# Mutating a minibinder against an RGS domain-containing protein

The target is an RGS domain-containing protein from Trachymyrmex zeteki.

Target sequence, possibly one domain of the protein: MSLTNQMFDCIKTNNLTKEELDRITDDVSKALIDPKGNELFESYLSQFKFSDGLASLRLYNTCSKILNEKHNRASQGNLSKESLESLIIKVKMIKETIEKDVTVIDFDVMTDLNQALMTKNKEKLVSVLERIKEECQNSLRNLHQNFRLYLLKNNVRN

Starting binder sequence: MELTDEEAEAIVEGIAAEHQGSSDQQLYYAVLAYLKKMPNDANRKKILERFYEVMERRKAEREAQ

This is the structural model for those sequences.
């Protein structure tokens, strides 16, 4: 409580309802799936120059977008060769992003990613994206705790 | 500036020798720690490609025993 006086709030929070603030500060998974929480967390990571965290958040969001698109296509019965080729391209882009940013993803996941690309196995490609998404979420847990404290300081200063 | 394939492999093998007895995951972390010091994206990619090939060879050698 006494530590809240050491920082000034640089992030706009004036459009948050109490319910939104509670969700965003409760845990990292709720913050990431809430569009406003995700946007605010990205702004926080960017403003305070948490480059590794920002890379992990963007990787999480990219994996999540790909997975949501695949679920929508499957539920519509749209399972074509074009869909698999698109997934392969997107997973190759994920691999290149991880390599460029030197993002810490478990070696066994990277091995399985490489094998999924080599075999062009749809189920393995999806599984690897889910595992990467989960690792990104887990890696953001400590930064989310910092973000939570930052937001709660803003609400105490009234 | 740009590493040859041979130079990239020598870096990977050097790191592996320094971490003899380490798990695949521990060796991977050592390589990533080295890469965070490298400013050149192309060199980082080349080292990682060599690393995956070295690890595939090591896995094949273990399974052949």
């Amino acid at each position: 409580m006494s530590l809240t006086n050491q920082m000034f709030d640089c992030i706009k929070t004036n459009n948050l309802t109490k319910e939104e603030l509670d969700r965003i500060t409760d845990d990292v998974s709720k913050a990431l799936i809430d569009p406003k929480g995700n946007e605010l967390f990205e702004s926080y990571l960017s403003q305070f120059k948490f480059s590794d965290g920002l890379a992990s958040l963007r990787l999480y969001n990219t994996c999540s977008k790909i997975l949501n698109e695949k679920h929508n296509r499957a539920s519509q019965g749209n399972l074509s060769k074009e869909s698999l080729e698109s997934l392969i391209i997107k997973v190759k882009m994920i691999k290149e992003t991880i390599e460029k940013d030197v993002t810490v993803i478990d070696f066994d996941v990277m091995t399985d990613l490489n094998q999924a690309l080599m075999t062009k196995n749809k189920e393995k490609l999806v599984s690897v994206l889910e595992r990467i998404k989960e690792e990104c979420q887990n890696s953001l847990r400590n930064l989310h705790q910092n973000f939570r404290l930052y937001l709660l300081k803003n609400n105490v200063r009234n | 500036m740009e590493l040859t394939d041979e130079e990239a492999e020598a870096i990977v093998e050097g790191i592996a020798a320094e971490h003899q007895g380490s798990s695949d995951q521990q060796l991977y972390y050592a390589v990533l720690a080295y890469l965070k010091k490298m400013p050149n994206d192309a060199n980082r990619k080349k080292i990682l490609e060599r690393f995956y090939e070295v690890m595939e060879r090591r896995k094949a050698e273990r399974e052949a025993q």

All structures and binding effects described here are inferred by computation, not measured.

1. Predicted engagement of the target by the Y29K mutant intensifies relative to the starting design. On binder helix 2, Tyr29 rests against target Val104, whereas lysine only grazes target Thr103. The surroundings shift too: binder Leu32 trades target Val102 and Val104 for Thr103, binder Tyr28 reaches target Met110, and binder Asp41 pairs with target Lys100, while binder Lys36 loses its salt bridge to target Asp52. The gain may come more from this resettling than from the lysine's own contact. This mutant becomes the current lead.

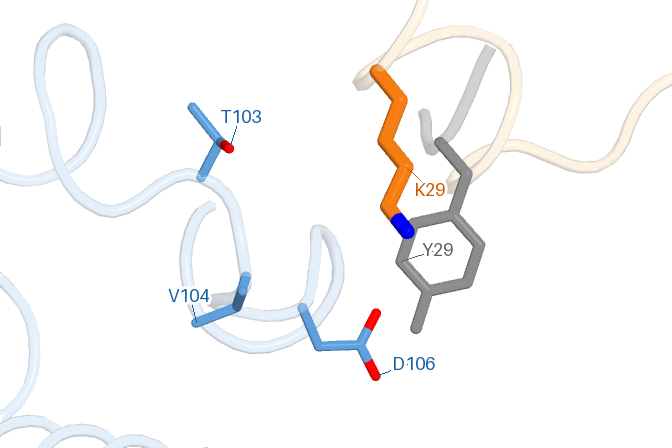
Y29K is shown with the old side chain in gray, the new one in orange, and target Thr103, Val104 and Asp106 in blue. Here and below, any dashes link polar atoms that lie close in one sampled model; a bond that most other predictions lack is treated as absent in the text.

2. Together, Q25D and K36Q are predicted to stabilize the complex. Binder Asp25 keeps the glutamine's hydrogen bond to the backbone of target Phe107 and adds packing against that residue, despite lying near the like-charged target Asp106. Binder Gln36 brushes target Lys100, where lysine had no steady partner, and binder Lys29 gains a hydrogen bond to the backbone of target Ile105. Either mutation could be responsible, and both pass into the current lead.

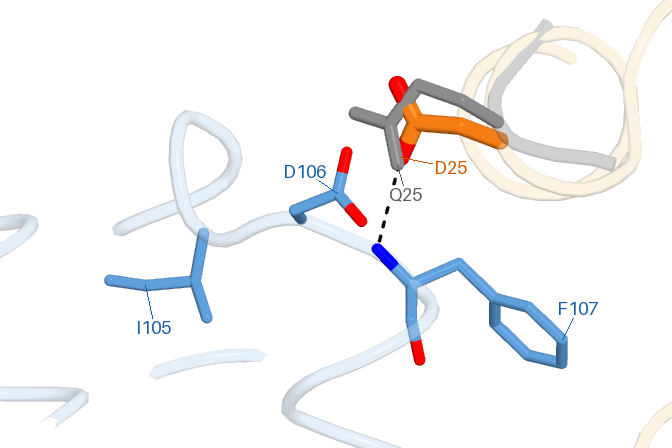
Q25D is shown beside target Ile105, Asp106 and Phe107.

3. What E7Q with E56A does to predicted binding, relative to the current lead, is essentially nothing. Position 7, on binder helix 1, has no lasting target contact as either residue. On binder helix 3, alanine removes only a glancing contact between Glu56 and target Thr111, so there appears to be little to lose. The pair is not kept.

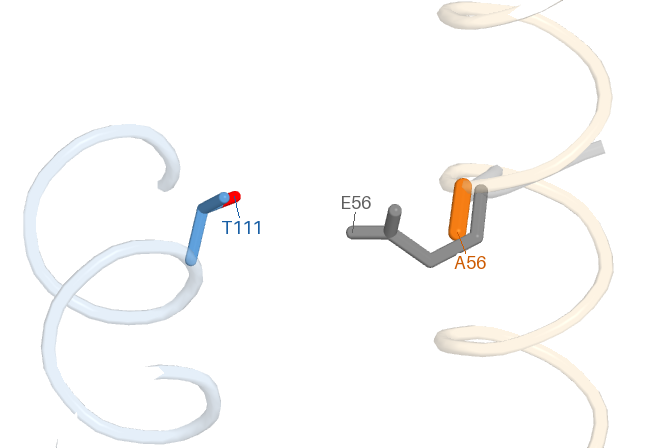
E56A is shown near target Thr111.

4. When R44Q and K45E are modeled, the complex is greatly destabilized. In the current lead, Arg44 on binder helix 3 lightly touches target Glu99 and Lys100, and binder Lys45 forms a salt bridge with target Glu96. The mutant cannot be placed reliably on the target. Removing two positive charges and adding a negative one beside these glutamates plausibly causes repulsion, though the two effects cannot be separated. Both mutations are dropped.

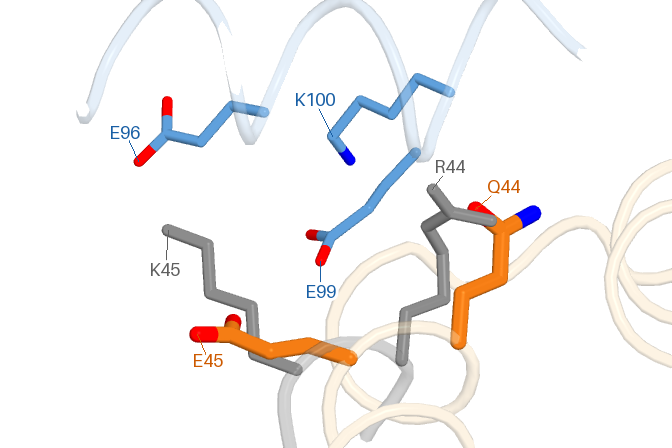
R44Q and K45E are shown with target Glu96, Glu99 and Lys100.

5. With L35A and E56A, computed engagement of the target intensifies. Neither alanine holds a target contact, and of the old binder residues only Glu56 skims the target, at Thr111. The gains lie elsewhere: binder Gln36 adds hydrogen bonds to the backbone of target Ile98 and Glu99, and binder Lys29 exchanges its bonds to the backbone of target Thr103 and Ile105 for a salt bridge with target Asp106, against which binder Asp25 stops packing. Since E56A was part of a neutral pair in mutant 3, the smaller side chain at 35 may be letting helix 2 settle differently, but L35A is not tested alone. Both mutations join the current lead.

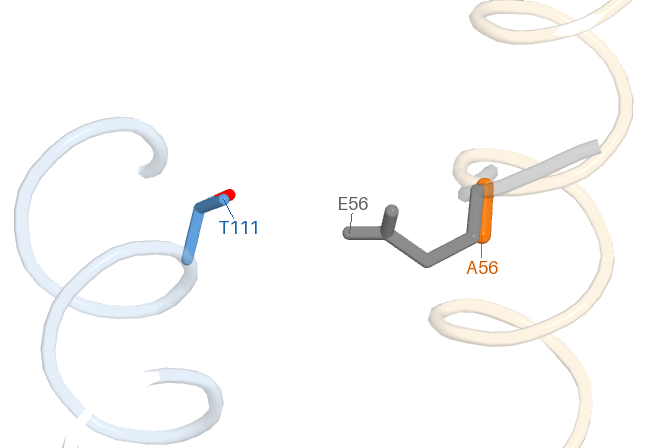
E56A is shown with target Thr111.

6. The predicted outcome of D24E with Y52Q is a much less stable complex. Binder position 24 lies against target Phe107 with either acidic side chain. Binder Tyr52, on helix 3, packs against target Glu99 and Phe107 and hydrogen-bonds to Glu99, while glutamine retains only the Phe107 contact. Binder Glu49 also loses its salt bridge to target Lys95. Losing tyrosine's combination of broad ring and hydroxyl is a plausible but unisolated cause. The current lead stands.

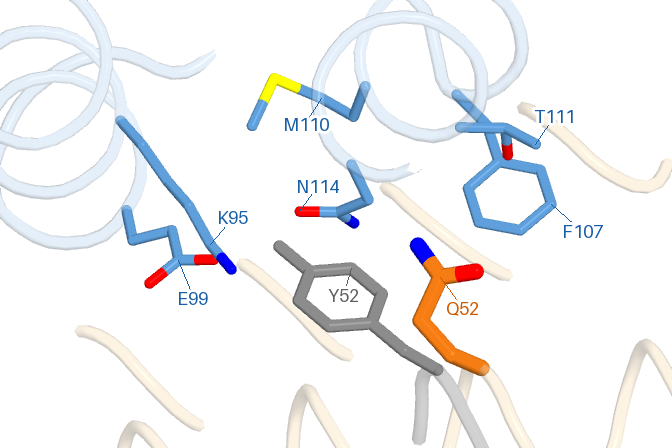
Y52Q is shown among target residues including Lys95, Glu99, Phe107 and Met110.

7. What D25V with Y28M does to expected binding is reduce it sharply. In the current lead, binder Asp25 hydrogen-bonds to the backbone of target Phe107, and binder Tyr28, a turn along helix 2, nestles against target Phe107 and Met110. No dependable binding arrangement emerges for the mutant. Valine's side chain cannot hydrogen-bond and methionine lacks a flat ring, so either mutation could be costly. Neither is retained.

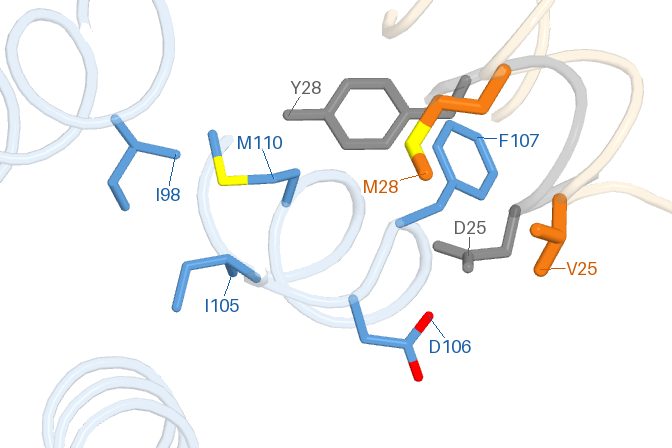
D25V and Y28M are shown with target Ile98, Ile105, Asp106, Phe107 and Met110.

8. When Y28V is modeled, the complex is severely destabilized, and the binder's position becomes uncertain. This single mutation isolates binder Tyr28. A short, branched valine probably cannot span target Phe107 and Met110 as the ring does, and it is also less suited to a helix. Being hydrophobic is apparently not enough here, and the current lead keeps its tyrosine.

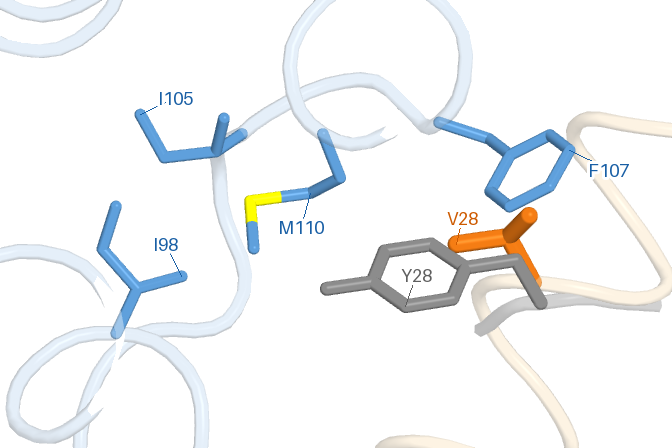
Y28V is laid onto the current lead's pose, beside target Ile98, Ile105, Phe107 and Met110.

9. Predicted engagement by the mutant carrying L32F and L48M wanes steeply. Both binder leucines, one on helix 2 and one on helix 3, lean on target Glu99. The bulkier Phe32 spreads across target Ile98, Glu99 and Thr103, while binder Met48 loses contact. Binder Gln36 gives up hydrogen bonds to the backbone of target Ile98 and Val102, although it and binder Arg44 find other backbone partners. The ring may be crowding a close fit, so new contacts need not mean progress. The pair is discarded.

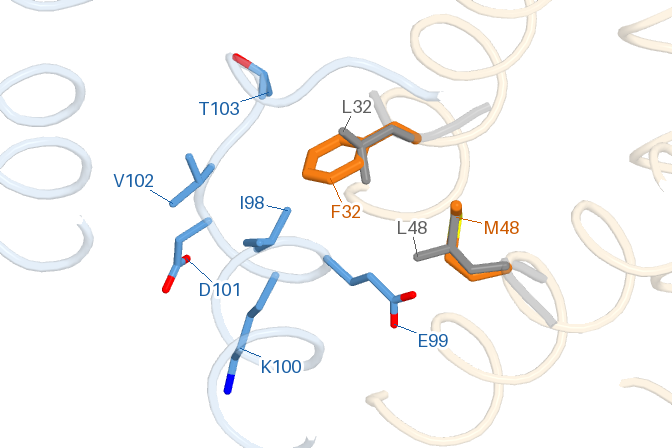
L32F and L48M are shown along the target stretch from Ile98 to Thr103.

10. N40S leaves the computed stability of the complex about the same. This position lies in a binder loop, and neither asparagine nor serine makes steady contact with the target, which fits the lack of effect. The current lead keeps Asn40.

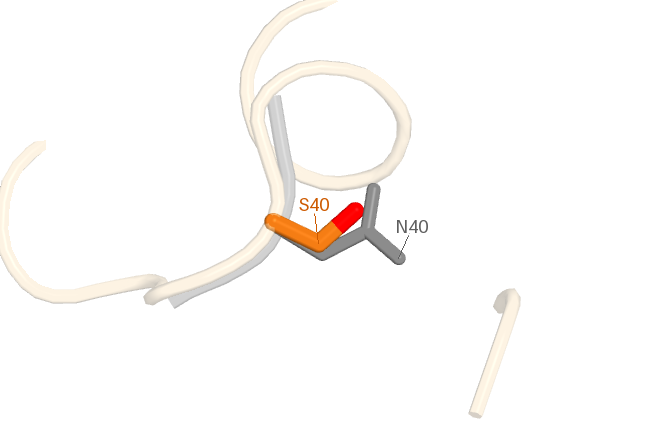
N40S is shown with no target residue close enough to draw.

11. E2L with E53S does essentially nothing to predicted binding. Binder position 2 is in a loop and position 53 is on helix 3, and neither engages the target before or after mutation. Removing negative charge away from the interface seems to offer no advantage, and the mutations are not carried forward.

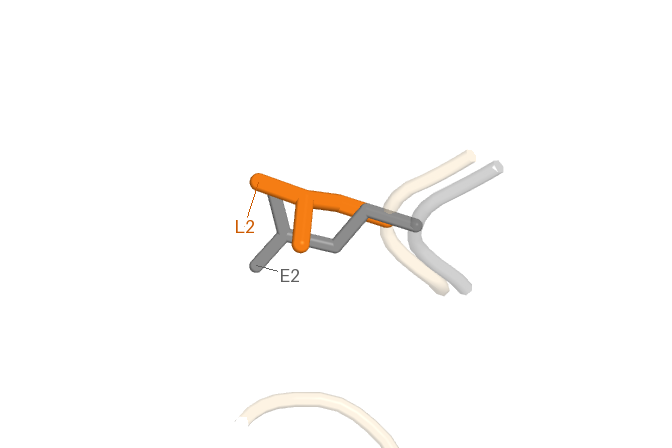
E2L is shown with no target residue near enough to appear.

12. When K29V and L48I are modeled, the complex is destabilized. Binder Val29 cannot reproduce lysine's salt bridge to target Asp106 and only grazes target Val102, while binder Ile48 still meets target Glu99. Binder Leu32 and Gln36 pick up target Val102, but Gln36 swaps its bonds to the backbone of target Ile98 and Glu99 for bonding at Lys100, and binder Asp25 stops packing against target Phe107. These changes suggest a less favorable seating of helix 2, which either mutation might cause. The current lead is unchanged.

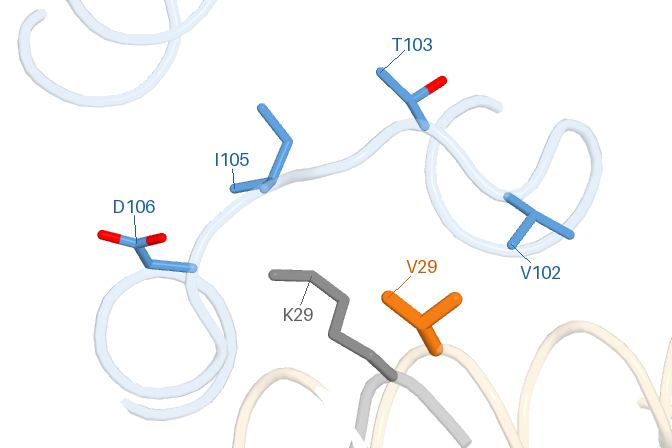
K29V is shown with target Val102, Thr103, Ile105 and Asp106.

13. With F51R and M55F, modeled engagement of the target wanes greatly. Binder Phe51 and Met55, a turn apart on helix 3, both press against target Phe107. Phe55 preserves that contact, but Arg51 has no steady partner. Binder Tyr52 gains a hydrogen bond to target Asn114, and binder Glu49 loses its bridge to target Lys95. A charged side chain probably fits poorly in the nonpolar cluster around target Phe107, though added bulk at 55 may also matter. Both mutations are left behind.

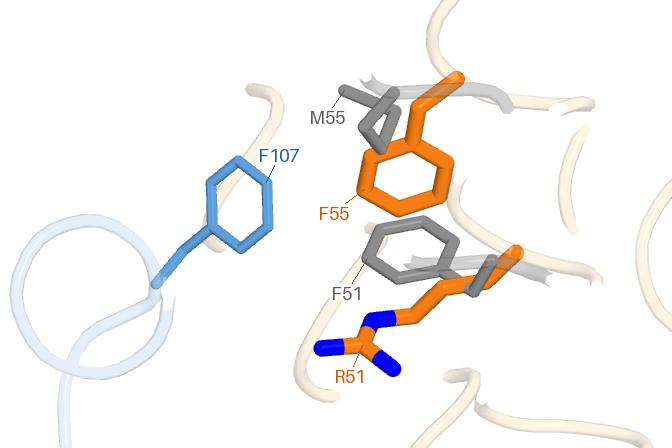
F51R and M55F are shown with target Phe107.

14. The computed outcome of D25Q with Y28R is strong destabilization, with no trustworthy placement of the binder. Glutamine at binder position 25 already bonded to the backbone of target Phe107 in the starting design, so that reversion seems unlikely to explain so large a loss. Suspicion falls more on arginine, which puts a charge where binder Tyr28 covers the nonpolar target Phe107 and Met110. The current lead stays.

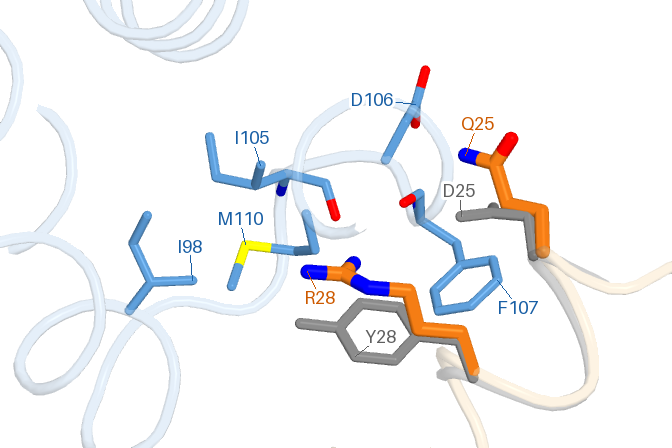
D25Q and Y28R are laid onto the current lead's pose, near target Ile98, Ile105, Asp106, Phe107 and Met110.

15. What E49Q with Y52N does to predicted binding is reduce it greatly. Binder Gln49 loses glutamate's salt bridge to target Lys95, along with its unfavorable closeness to target Glu99. The short binder Asn52 only brushes target Phe107 and Asn114, giving up tyrosine's packing and its hydrogen bond to target Glu99. As in mutant 6, a large loss accompanies removal of this ring, again alongside a second mutation. Neither is adopted.

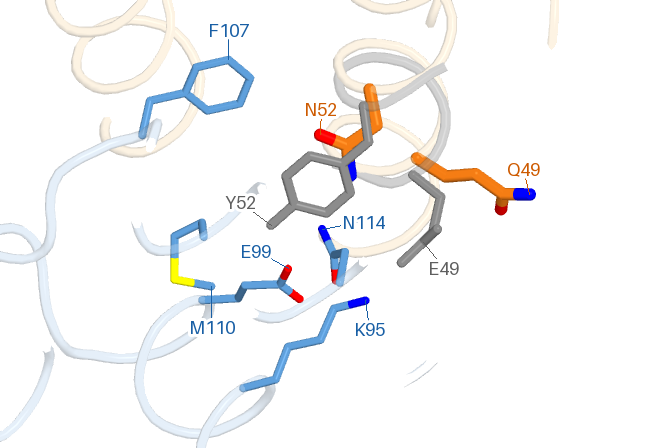
E49Q and Y52N are shown with target Lys95, Glu99, Phe107, Met110 and Asn114.

16. When E49D is modeled, the stability of the complex is essentially unaffected. The shorter binder Asp49 no longer bridges to target Lys95 yet stays near target Glu99, and the bridge from binder Lys45 to target Glu96 disappears too. These pairings seem dispensable, perhaps because water competes well for exposed charges. That points toward Y52N as the larger problem in mutant 15. The current lead retains Glu49.

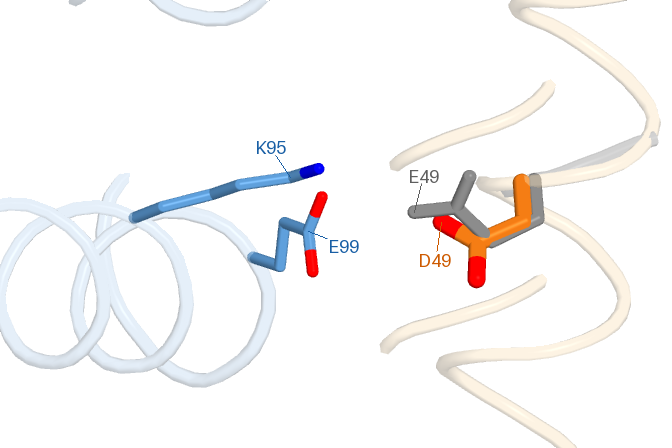
E49D is shown with target Lys95 and Glu99.

17. Expected engagement by the mutant carrying D25Y and Y28Q wanes drastically, and its bound position cannot be assigned with confidence. The mutations replace binder Asp25, which bonds to the backbone of target Phe107, and binder Tyr28, which covers target Phe107 and Met110. A ring at 25 apparently cannot stand in for one at 28, and it may add crowding of its own. The pair is set aside.

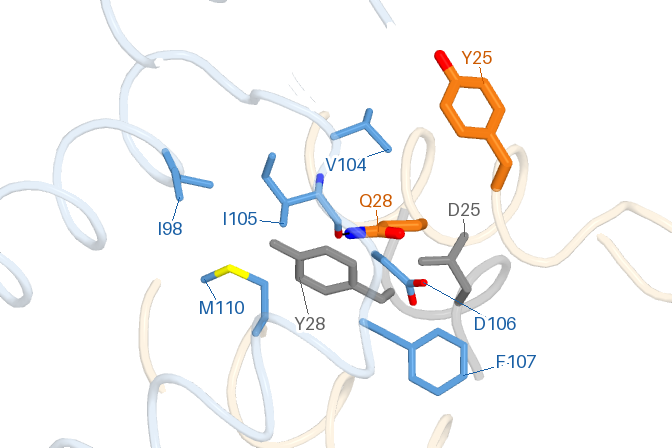
D25Y and Y28Q are shown among target residues including Asp106, Phe107 and Met110.

18. K29Q with K45I is predicted to destabilize the complex severely. Binder Gln29 replaces the salt bridge to target Asp106 with hydrogen bonds to the backbone of target Thr103 and Ile105, and binder Ile45 loses both packing and charge pairing with target Glu96. Binder Leu32 gains target Thr103, while binder Asp25 stops packing against target Phe107. Mutant 16 tolerates losing the Glu96 bridge, so the cost may lie at position 29, in lost packing, or in removing two positive charges that face an acidic surface. The current lead is retained.

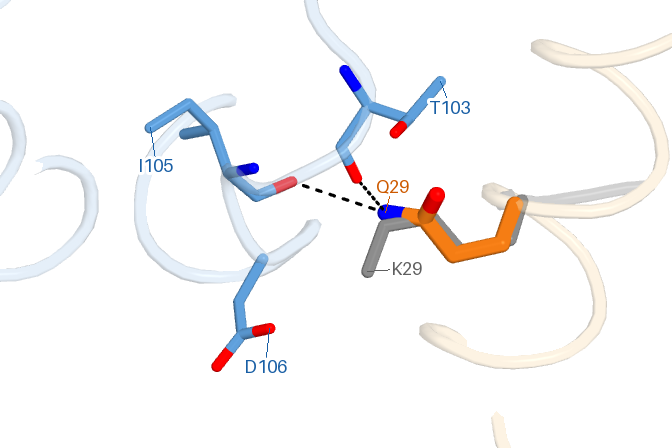
K29Q is shown with target Thr103, Ile105 and Asp106.

The best design overall is mutant 5, which carries Q25D, Y29K, L35A, K36Q and E56A. It is predicted to bind far better than the starting design, and its interface is modeled with confidence.

Final binder sequence: MELTDEEAEAIVEGIAAEHQGSSDDQLYKAVLAYAQKMPNDANRKKILERFYEVMARRKAEREAQ

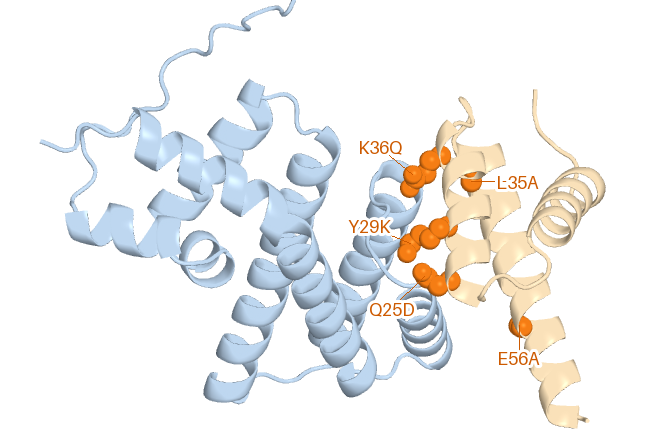
The whole final complex is shown with the target in pale blue, the binder in pale orange, and side chains that differ from the start as orange spheres.

The predictions favor a binder that surrounds target Phe107 from helices 2 and 3, using Asp24, Asp25, Tyr28, Phe51, Tyr52 and Met55. The clearest preference is for tyrosine at binder position 28, where the ring also covers target Met110. Paired mutations suggest keeping a nonpolar ring at 51 and a tyrosine at 52, which also hydrogen-bonds to target Glu99.

Around this core, the favored binder has aspartate at 25 and glutamine at 36 to hydrogen-bond with the target backbone, leucines at 32 and 48 against target Glu99, and a small alanine at 35. Positive side chains at binder positions 29, 44 and 45 appear to suit a surface bearing target Glu96, Glu99 and Asp106, even though not every salt bridge matters.

The predictions argue against replacing the binder's rings at 28, 51 and 52 with small, polar or charged residues, stripping its positive charges from the interface, or enlarging position 32 while altering 48. Most of these warnings rest on paired mutations. The changes tried at binder positions 2, 7, 40 and 53, away from the interface, bring no predicted gain.